# Substitutions in an antibody Fv against Vulcanisaeta carbon monoxide dehydrogenase

An arginine projects from a strand of carbon monoxide dehydrogenase from Vulcanisaeta, in a site that mixes charged side chains with valines and isoleucines. The binder facing it is an antibody Fv.

Target sequence: MARVHYDGSFEVDKSRDFVYNFLIDPRNIASIIPGVESVDVIDPDNFKVRASMGVGAVKGTINITAKFTEKKPPESAKVVGRGSGMQSTMDFEIGFRLEEPSSGRTKVNWYFDGNVGGLIGSMGARVLDPVAQKIVQDSVEKLRQRLS

Starting design: VH: QVQLTESGPGLVAPSQSLSITCTVSGFSFDYGGMHWVRQPPGKGLEWLVVIWFNDKTDYNSALKSRLSISKDNSKSQVFLKMNSLQTDDTAMYYCARLGWDDYWGQGTTLTVSS VL: DIELTQSPATLSVTPGDSVSLSCRASQSVSDNLHWYQQKSHESPRLLIKYATYLSSGIPSRFSGSGSGTDFTLSINSVETEDFGMYFCQQSFSTPFTFGGGTKLEIK

A model of the two together, with the target as the first chain:
């Protein structure tokens, strides 16, 4: 079982309400994550994502079931989820908190906490960290582009 | 109204190739995948291939050497090609959107016979 | 490839009976298992999504249960329009295989 944690912040020229409503739509978020193949929205709080990815020599698909466990509009939300695939499992929590430092401008504070088990998890931090950092960097960049 | 309509040749001789077009209306290719599934007369369903909204494809490995899939988003069309047809390729061929929003065409029959 | 084994192959019942159809996967598919009905000369019709969710427009007498490798479709009080073929399908990994089917027929 390998543990991962990432966090960061960035600012965009959009209102807090706009950014909040963008971030709570699973289809918007799935579109910024590399390798997403499909998104099924079961109801406003529950969704499923299929994504393909590679970690070292291991390639394949992960099936993710996720739900919002907290929504505090227009300020913050949390998602917990579980993924399986590539002989591996993942449990995670993602959250964000929005500040409006000036009218029409929003600061996004975000975090990702995860535990990776099975084949991928056994590869350890040396293999996992570069892959996770790239996924995070690419996702944040796409998110900034979508919100600009 | 969602509608999927398959259009294909009907009757083909052995060793020739199949080309089937699926024309779609009422939804966007923007999320999820478009699949092809076949059903021989009186038998079960066999999944063939998917093309995802990002153009990634996944094939039934048993048939991969003979299959190709593509799509034209501007025309809302999905295309299936299958080479080296044999009589046991005789089946109803369906295009489908599978997933939470599940839609199937009526299918088109392919008969491979000399 | 993930094999789905459906049982029984044929189920003969009288309208009003309650029945259960089984689908077993050769390895875990989590909840990525779906149930279809197919009547003669028709396209498949989705009944149950992700093991347990009733598809829109499907009567509540249909229900699904299970996770991992063992799944059940239940029909409470079978009606005459329910006779036909039933297939399970997994969407966990490609190829997205179907089961061999269970024929539900009138006694």
């Amino acid at each position: 079982m390998a543990r991962v944690h990432y966090d960061g912040s960035f600012e965009v020229d959009k209102s807090r309400d706009f950014v909040y409503n963008f971030l709570i739509d699973p289809r918007n978020i799935a579109s910024i994550i590399p390798g997403v193949e499909s998104v099924d929205v079961i109801d406003p709080d529950n969704f499923k994502v299929r994504a393909s990815m590679g970690v070292g020599a291991v390639k394949g698909t992960i099936n993710i079931t996720a739900k919002f466990t907290e929504k505090k509009p227009p300020e913050s939300a949390k998602v917990v989820g579980r993924g399986s695939g590539m002989q591996s499992t993942m449990d995670f929590e993602i959250g964000f908190r929005l500040e409006e430092p000036s009218s029409g401008r929003t600061k996004v504070n975000w975090y990702f906490d995860g535990n990776v088990g099975g084949l991928i998890g056994s590869m350890g931090a040396r293999v996992l960290d570069p892959v996770a950092q790239k996924i995070v960097q690419d996702s944040v960049e796409k998110l900034r582009q979508r919100l600009s | 109204q969602v509608q999927l309509t398959e259009s294909g040749p009907g009757l083909v001789a052995p060793s020739q190739s199949l080309s089937i077009t699926c024309t779609v209306s009422g939804f966007s290719f923007d999320y999820g995948g478009m699949h092809w599934v076949r059903q021989p007369p009186g038998k079960g369903l066999e999944w063939l291939v998917v093309i995802w909204f990002n153009d990634k494809t996944d094939y039934n490995s048993a048939l991969k050497s003979r299959l190709s899939i593509s799509k034209d988003n501007s025309k809302s069309q999905v295309f299936l090609k299958m080479n080296s047809l044999q009589t046991d390729d005789t089946a109803m061929y369906y295009c489908a959107r599978l997933g939470w929003d599940d839609y199937w065409g009526q299918g088109t029959t392919l008969t491979v016979s000399s | 490839d993930i094999e789905l084994t459906q049982s029984p192959a044929t189920l003969s019942v009288t309208p009003g009976d309650s029945v259960s159809l089984s689908c077993r996967a050769s390895q875990s598919v989590s909840d990525n298992l779906h149930w279809y009905q197919q009547k003669s000369h028709e396209s498949p019709r989705l009944l149950i999504k992700y093991a347990t969710y009733l598809s829109s427009g499907i009567p509540s007498r249909f229900s699904g249960s299970g996770s991992g490798t063992d799944f059940t479709l239940s029909i409470n009080s079978v009606e005459t329009e329910d006779f036909g073929m039933y297939f399970c399908q997994q969407s966990f990994s490609t190829p997205f295989t179907f089961g061999g089917g269970t024929k539900l027929e009138i006694k």

All structures here are modeled, so every effect on binding is a prediction rather than a measurement. Numbering is sequential along each chain. Binder residues are marked heavy or light, and all others belong to the target. Each candidate is built on the current lead, initially the starting design, and compared with it.

1. Heavy Phe53 rests against Val36 and Glu37, light Asp31 forms a salt bridge with Lys48, and light Tyr53 covers Ile42. How does binding shift, if at all, with heavy Phe53 to Leu, light Asp31 to Glu and light Tyr53 to His? It is predicted to shift downward. The salt bridge survives, but the leucine misses Val36 and the histidine only grazes Ile42, so thinner hydrophobic contact may be the cause.

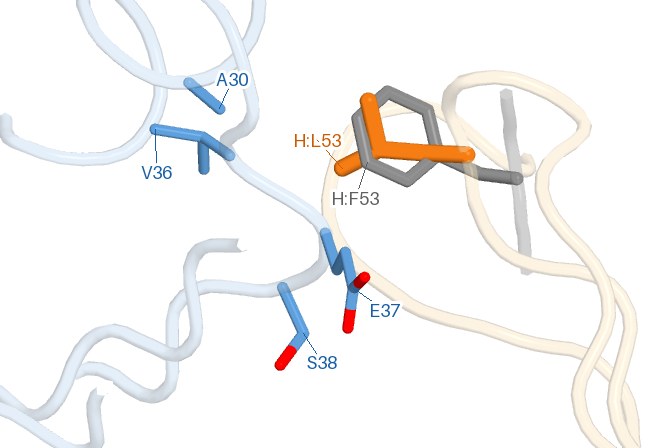
Heavy Phe53 to Leu beside Val36, Glu37 and Ser38, with the old side chain gray, the new one orange and target residues blue. In every panel, a dashed line is a polar contact in that particular model; the description keeps to bonds found in a majority of the models.

2. Heavy Gly32 skims Glu37 and Ser38, and the backbone of light Ser91 hydrogen-bonds to Arg50. Would the Fv bind better or worse after heavy Gly32 to Ala and light Ser91 to Ala? Worse, by prediction. The Arg50 bond remains, while heavy Ala32 skims only Ser38. A methyl group may fit poorly so near the target strand.

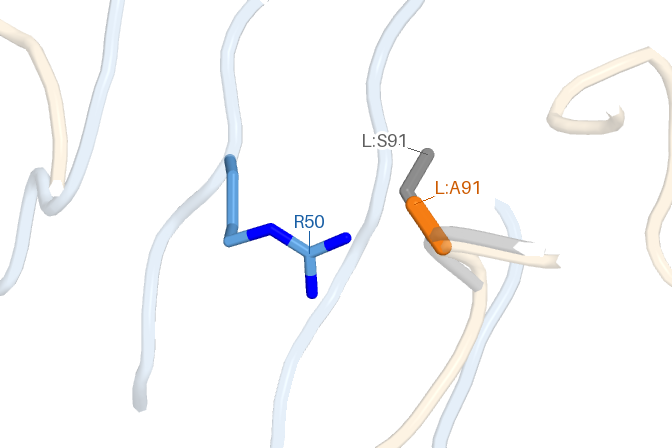
Light Ser91 to Ala beside target Arg50.

3. Heavy Phe53 lies against Val36 and Glu37, and heavy Asp101 just reaches Arg27. Do heavy Phe53 to His and heavy Asp101 to Lys make a better binder? No, a far worse one is predicted. No reliable pose emerges, so repulsion between the lysine and Arg27 is only a conjecture.

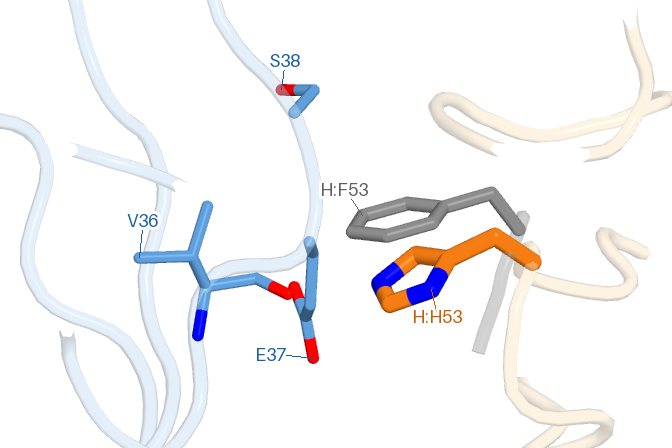
Heavy Phe53 to His, laid onto the earlier pose, near target Val36, Glu37 and Ser38.

4. Heavy Gly32 brushes Glu37 and Ser38, while light Phe92 leans on Ser84 and bonds through its backbone to Asn63. How does binding shift with heavy Gly32 to Ser and light Phe92 to Tyr? Modeled binding falls. The tyrosine adds hydrogen bonds to Arg50 and Gly85 but leaves Ser84, and the serine finds no lasting contact. These losses may outweigh the added bonds.

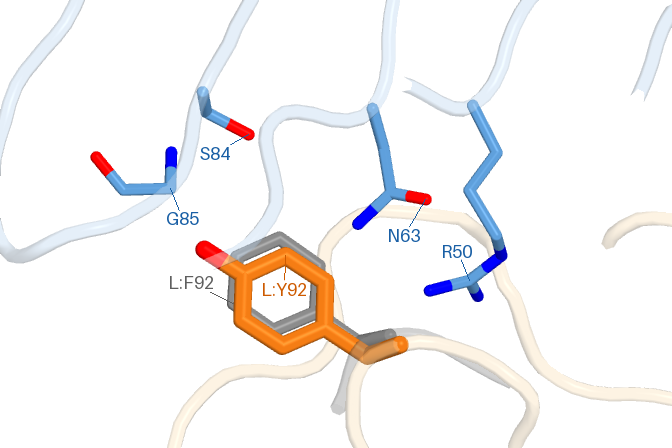
Light Phe92 to Tyr among target Arg50, Asn63, Ser84 and Gly85.

5. Heavy Tyr31 rests on Arg27, and light Asn32 grazes Asn63. Would binding be better or worse after heavy Tyr31 to Leu and light Asn32 to Ser? Better, as computed, and this candidate becomes the current lead. The leucine nestles among Arg27, Ser31, Val36 and Val39, while the serine has no steady partner. Heavy Gly32 gains a backbone bond to Glu37 and light Phe92 one to Arg50, though heavy Asn54 loses its bond to Val36. A compact hydrophobic side chain probably suits the valines and lets the loop settle, but neither substitution is tested alone.

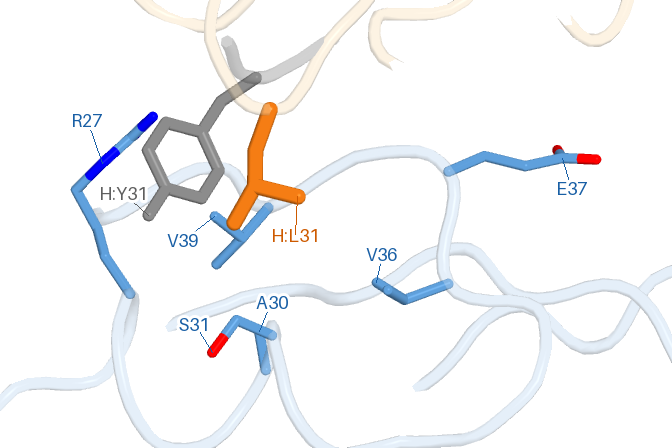
Heavy Tyr31 to Leu among target Arg27, Ser31, Val36 and Val39.

6. Heavy Leu31 now occupies that patch, and light Ser93 lightly meets Arg50. Do heavy Leu31 to Lys and light Ser93 to Asn improve the binder? No, predicted binding is much weaker. The lysine keeps only Arg27, the asparagine stays marginal, and light Phe92 leaves Ser84. A positive charge likely sits badly between valines and an arginine.

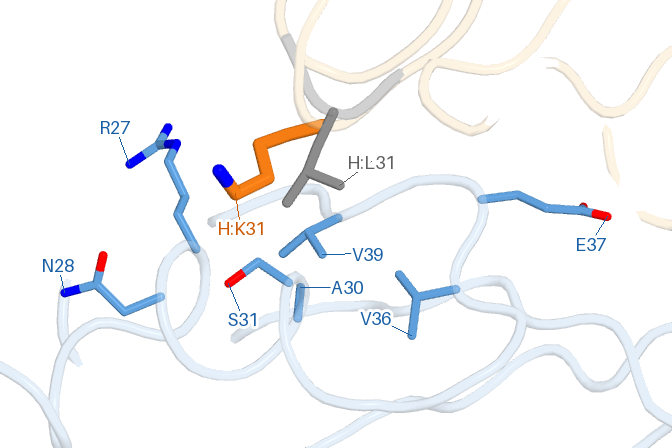
Heavy Leu31 to Lys among target Arg27, Ser31, Val36 and Val39.

7. Heavy Gly32 bonds backbone to backbone with Glu37, while light Ser30 has no regular contact. Which way does binding move with heavy Gly32 to Ser and light Ser30 to Asp? Downward, in the model. The aspartate hydrogen-bonds to Ser84, and heavy Leu31 trades contact with Ser31 for a backbone bond to Val39. The Glu37 bond disappears, suggesting that it needs glycine's small size or flexibility.

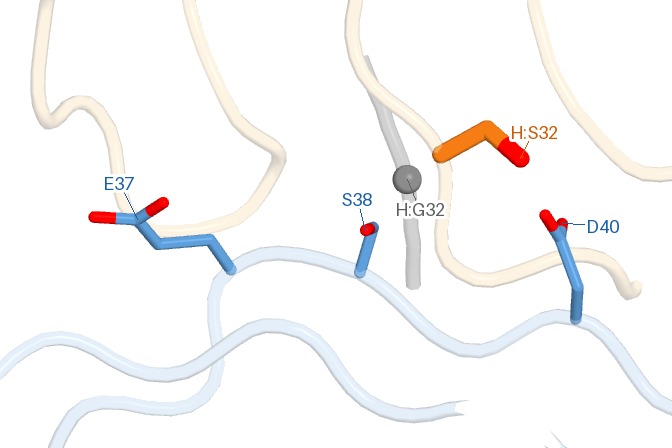
Heavy Gly32 to Ser beside target Glu37, Ser38 and Asp40.

8. Heavy Trp100 and light Tyr50 both press against Asp40 and hydrogen-bond to it, also touching Ile42 and Lys48 respectively. Do heavy Trp100 to Ile and light Tyr50 to Trp make a better binder? No, a far worse one is expected. The new tryptophan bonds to Asp40 and touches Ile42 and Lys48, and light Lys49 gains a salt bridge to Asp40. The isoleucine, however, lacks the old backbone bond and Ile42 contact, plausibly the greater loss.

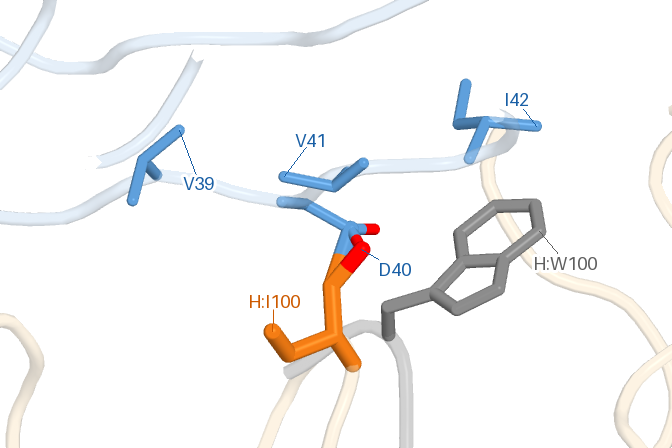
Heavy Trp100 to Ile beside target Asp40 and Ile42.

9. Heavy Phe53 contacts Val36 and Glu37, light Ser32 lacks a partner, and light Phe92 meets Arg50, Asn63 and Ser84. Would binding be better or worse after heavy Phe53 to His, light Ser32 to Tyr and light Phe92 to Trp? Better, by prediction, and all three enter the current lead. The histidine hydrogen-bonds to the Val36 backbone, the tyrosine lies against Lys48 and Asn63, and the tryptophan adds packing against Asn63. Heavy Trp100 also bonds to the Val41 backbone. Broader aromatic coverage may help, though the contributions cannot be separated.

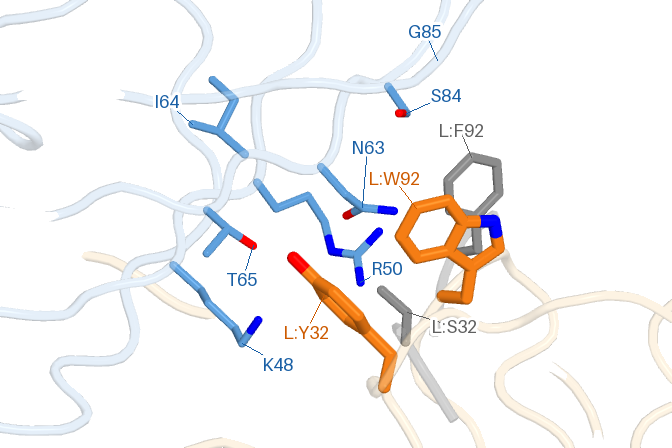
Light Phe92 to Trp and light Ser32 to Tyr near target Lys48, Arg50, Asn63 and Ser84.

10. Heavy Asn54 grazes Val36, and light Ser91 bonds to Arg50. How does binding shift, if at all, with heavy Asn54 to Ser and light Ser91 to Asn? Predicted binding hardly shifts, and the current lead stays. The serine has no stable contact, and the Arg50 bond persists, presumably because it uses the backbone. Heavy Leu31 loses Arg27, perhaps offset by relief of repulsion between heavy Asp58 and Glu37.

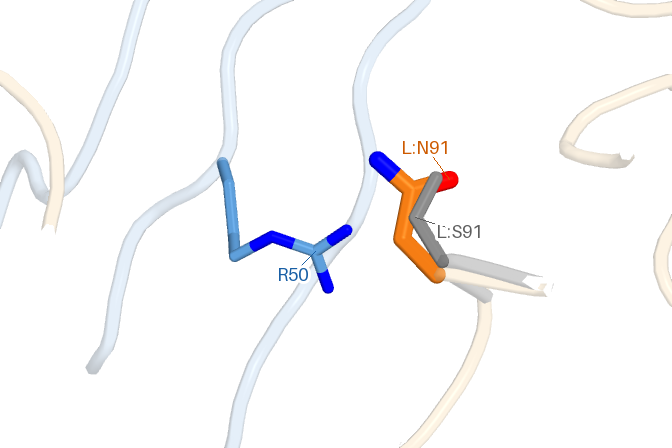
Light Ser91 to Asn beside target Arg50.

11. Heavy Gly32 bonds to Glu37, while light Tyr50 bonds to Asp40 and spans Ile42 and Lys48. Do heavy Gly32 to Asn and light Tyr50 to Met improve the binder? No, it is computed to be far worse. With no trustworthy pose, crowding at the glycine's position and loss of the tyrosine's ring and hydroxyl remain possible explanations.

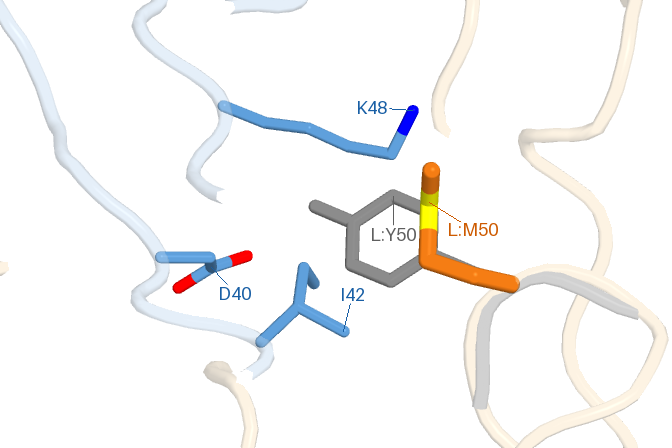
Light Tyr50 to Met, laid onto the earlier pose, near target Asp40, Ile42 and Lys48.

12. Heavy Asp30 has no consistent contact, and heavy Gly99 skims Asp40. Would binding be better or worse after heavy Asp30 to Ile and heavy Gly99 to Leu? Worse, the model suggests. Neither gains a contact, and heavy Trp100 loses its Val41 bond. Bulk beside that tryptophan may disturb its loop.

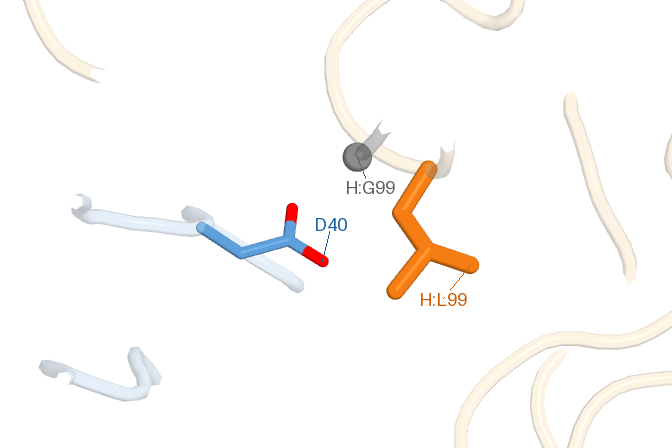
Heavy Gly99 to Leu beside target Asp40.

13. Heavy Asn54 brushes Val36, and heavy Asp102 has no steady target partner. How does binding shift with heavy Asn54 to Ser and heavy Asp102 to Gly? It is predicted to shift upward, and both join the current lead. The serine only skims Val36 and Glu37, and the glycine gains no contact. Heavy Leu31 adds a backbone bond to Val39 and heavy Asp58 no longer crowds Glu37, but the bonds from heavy His53 to Val36 and heavy Trp100 to Val41 lapse. These mixed changes do not clearly explain the gain, which may come indirectly through loop shape.

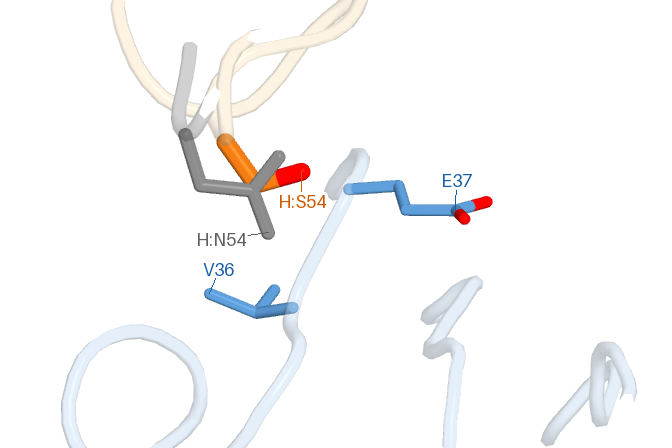
Heavy Asn54 to Ser beside target Val36 and Glu37.

14. Heavy Leu31 sits against Arg27, Ser31, Val36 and Val39, light Tyr53 against Ile42, and light Phe96 against Arg50. Do heavy Leu31 to Arg, light Tyr53 to Leu and light Phe96 to Asp make a better binder? No, a much worse one, by prediction. The pose moves, none of the new residues holds a contact, and heavy Gly32 loses its Glu37 bond. Charges seem to be poor replacements for this packing, even an aspartate that might have paired with Arg50.

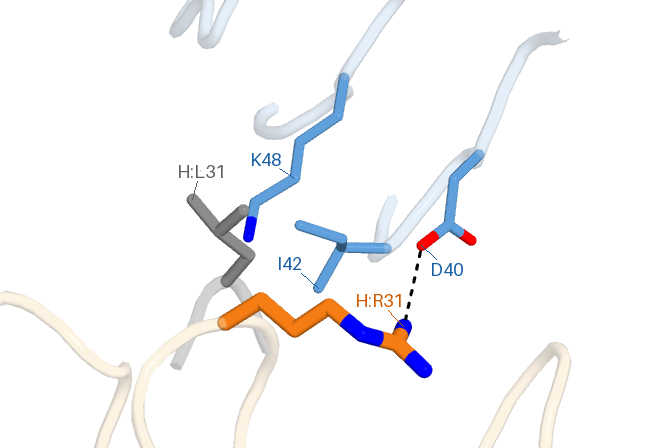
Heavy Leu31 to Arg, with the old binder laid onto the new pose, near target Asp40, Ile42 and Lys48.

15. Light Asp31 pairs with Lys48, light Tyr32 covers Lys48 and Asn63, and light Ser91 bonds to Arg50. Would binding be better or worse after light Asp31 to Glu, light Tyr32 to Pro and light Ser91 to Arg? Far worse, as modeled, with no dependable pose. Proline might distort the loop, and the arginine might repel Arg50.

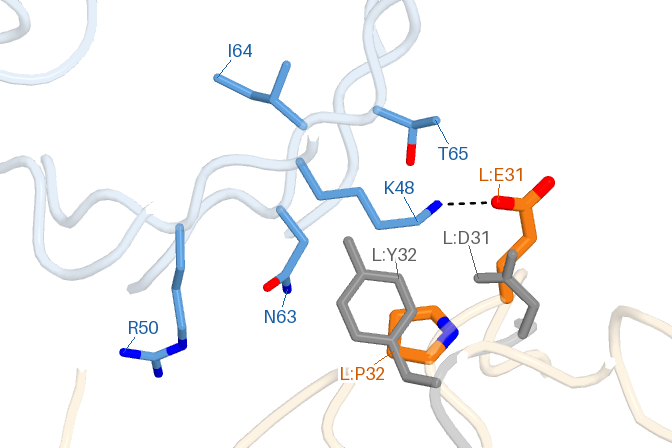
Light Tyr32 to Pro and light Asp31 to Glu near target Lys48, Arg50 and Asn63.

16. Light Tyr50 engages Asp40, Ile42 and Lys48, light Tyr53 touches Ile42, and light Phe96 meets Arg50. How does binding shift with light Tyr50 to Ile, light Tyr53 to Pro and light Phe96 to Ile? Computed binding drops sharply. The Fv cannot be placed with confidence, perhaps because these aliphatic side chains cannot replace broad aromatic faces.

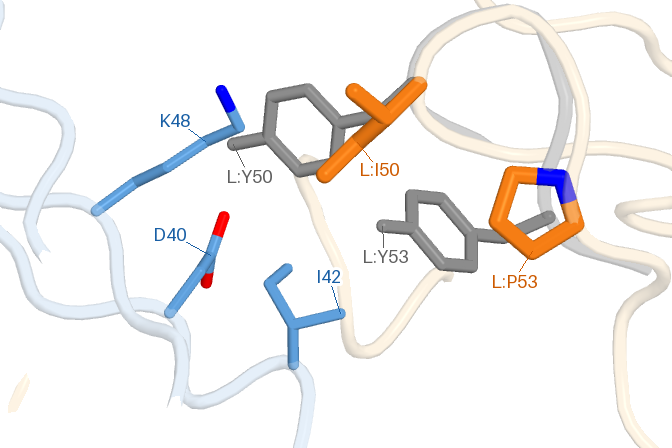
Light Tyr50 to Ile and light Tyr53 to Pro, laid onto the earlier pose, near target Asp40, Ile42 and Lys48.

17. Heavy Gly99 grazes Asp40, and light Tyr32 lies across Lys48 and Asn63. Do heavy Gly99 to Asn and light Tyr32 to Ile improve the binder? No, far weaker binding is predicted. The asparagine still only grazes Asp40, and the isoleucine loses Lys48. Heavy Leu31 loses Ser31, Val36 and its Val39 bond, while heavy Asp58 again approaches Glu37. New contacts from heavy Trp100 to Ser38 and light Lys49 to Asp40 apparently cannot compensate.

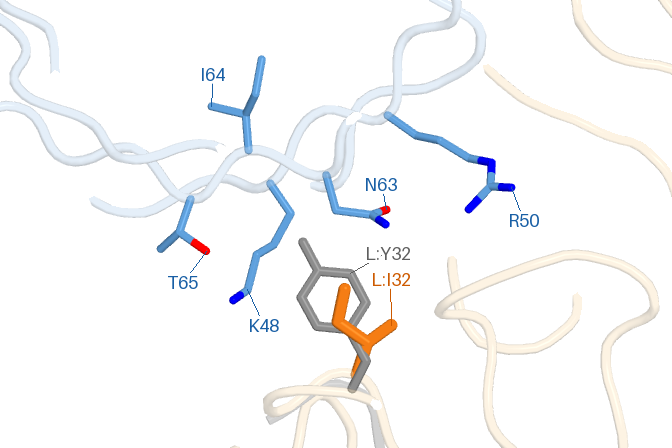
Light Tyr32 to Ile near target Lys48, Arg50 and Asn63.

The best design is candidate 13, predicted to bind far better than the start. It carries heavy Leu31, His53, Ser54 and Gly102, with light Tyr32 and Trp92.

Final design: VH: QVQLTESGPGLVAPSQSLSITCTVSGFSFDLGGMHWVRQPPGKGLEWLVVIWHSDKTDYNSALKSRLSISKDNSKSQVFLKMNSLQTDDTAMYYCARLGWDGYWGQGTTLTVSS VL: DIELTQSPATLSVTPGDSVSLSCRASQSVSDYLHWYQQKSHESPRLLIKYATYLSSGIPSRFSGSGSGTDFTLSINSVETEDFGMYFCQQSWSTPFTFGGGTKLEIK

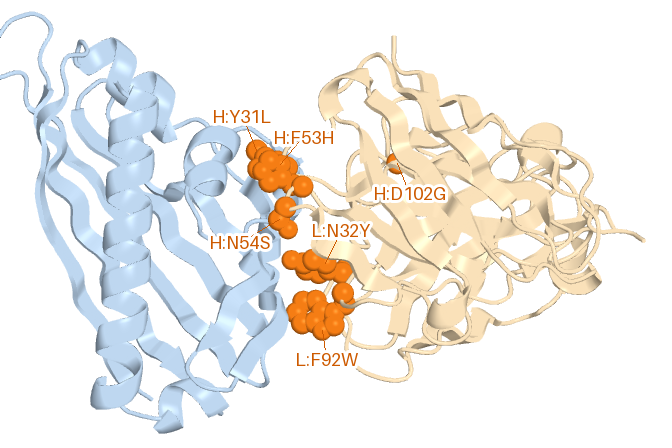
The final complex, with the target pale blue, the binder pale orange and side chains that differ from the start as orange spheres.

On the heavy chain, the predictions favor a compact hydrophobic residue at position 31 against Val36 and Val39, followed by a glycine whose backbone pairs with Glu37. Heavy Trp52 and heavy His53 flank Glu37, and heavy Trp100 covers Asp40 and Ile42, with glycine preferred just before it.

On the light chain, they favor aromatic faces: tyrosines at positions 32, 50 and 53 over Asn63, Lys48, Asp40 and Ile42, tryptophan at 92 against Asn63 and Ser84, and phenylalanine at 96 against Arg50. Light Asp31 supplies the salt bridge to Lys48, and the backbones of light positions 91 and 92 hold Arg50.

The predictions disfavor positive charge at heavy position 31, side chains at heavy positions 32 and 99, and exchanging interface rings for aliphatic residues or proline. Because every candidate combines substitutions, each of these preferences remains an inference.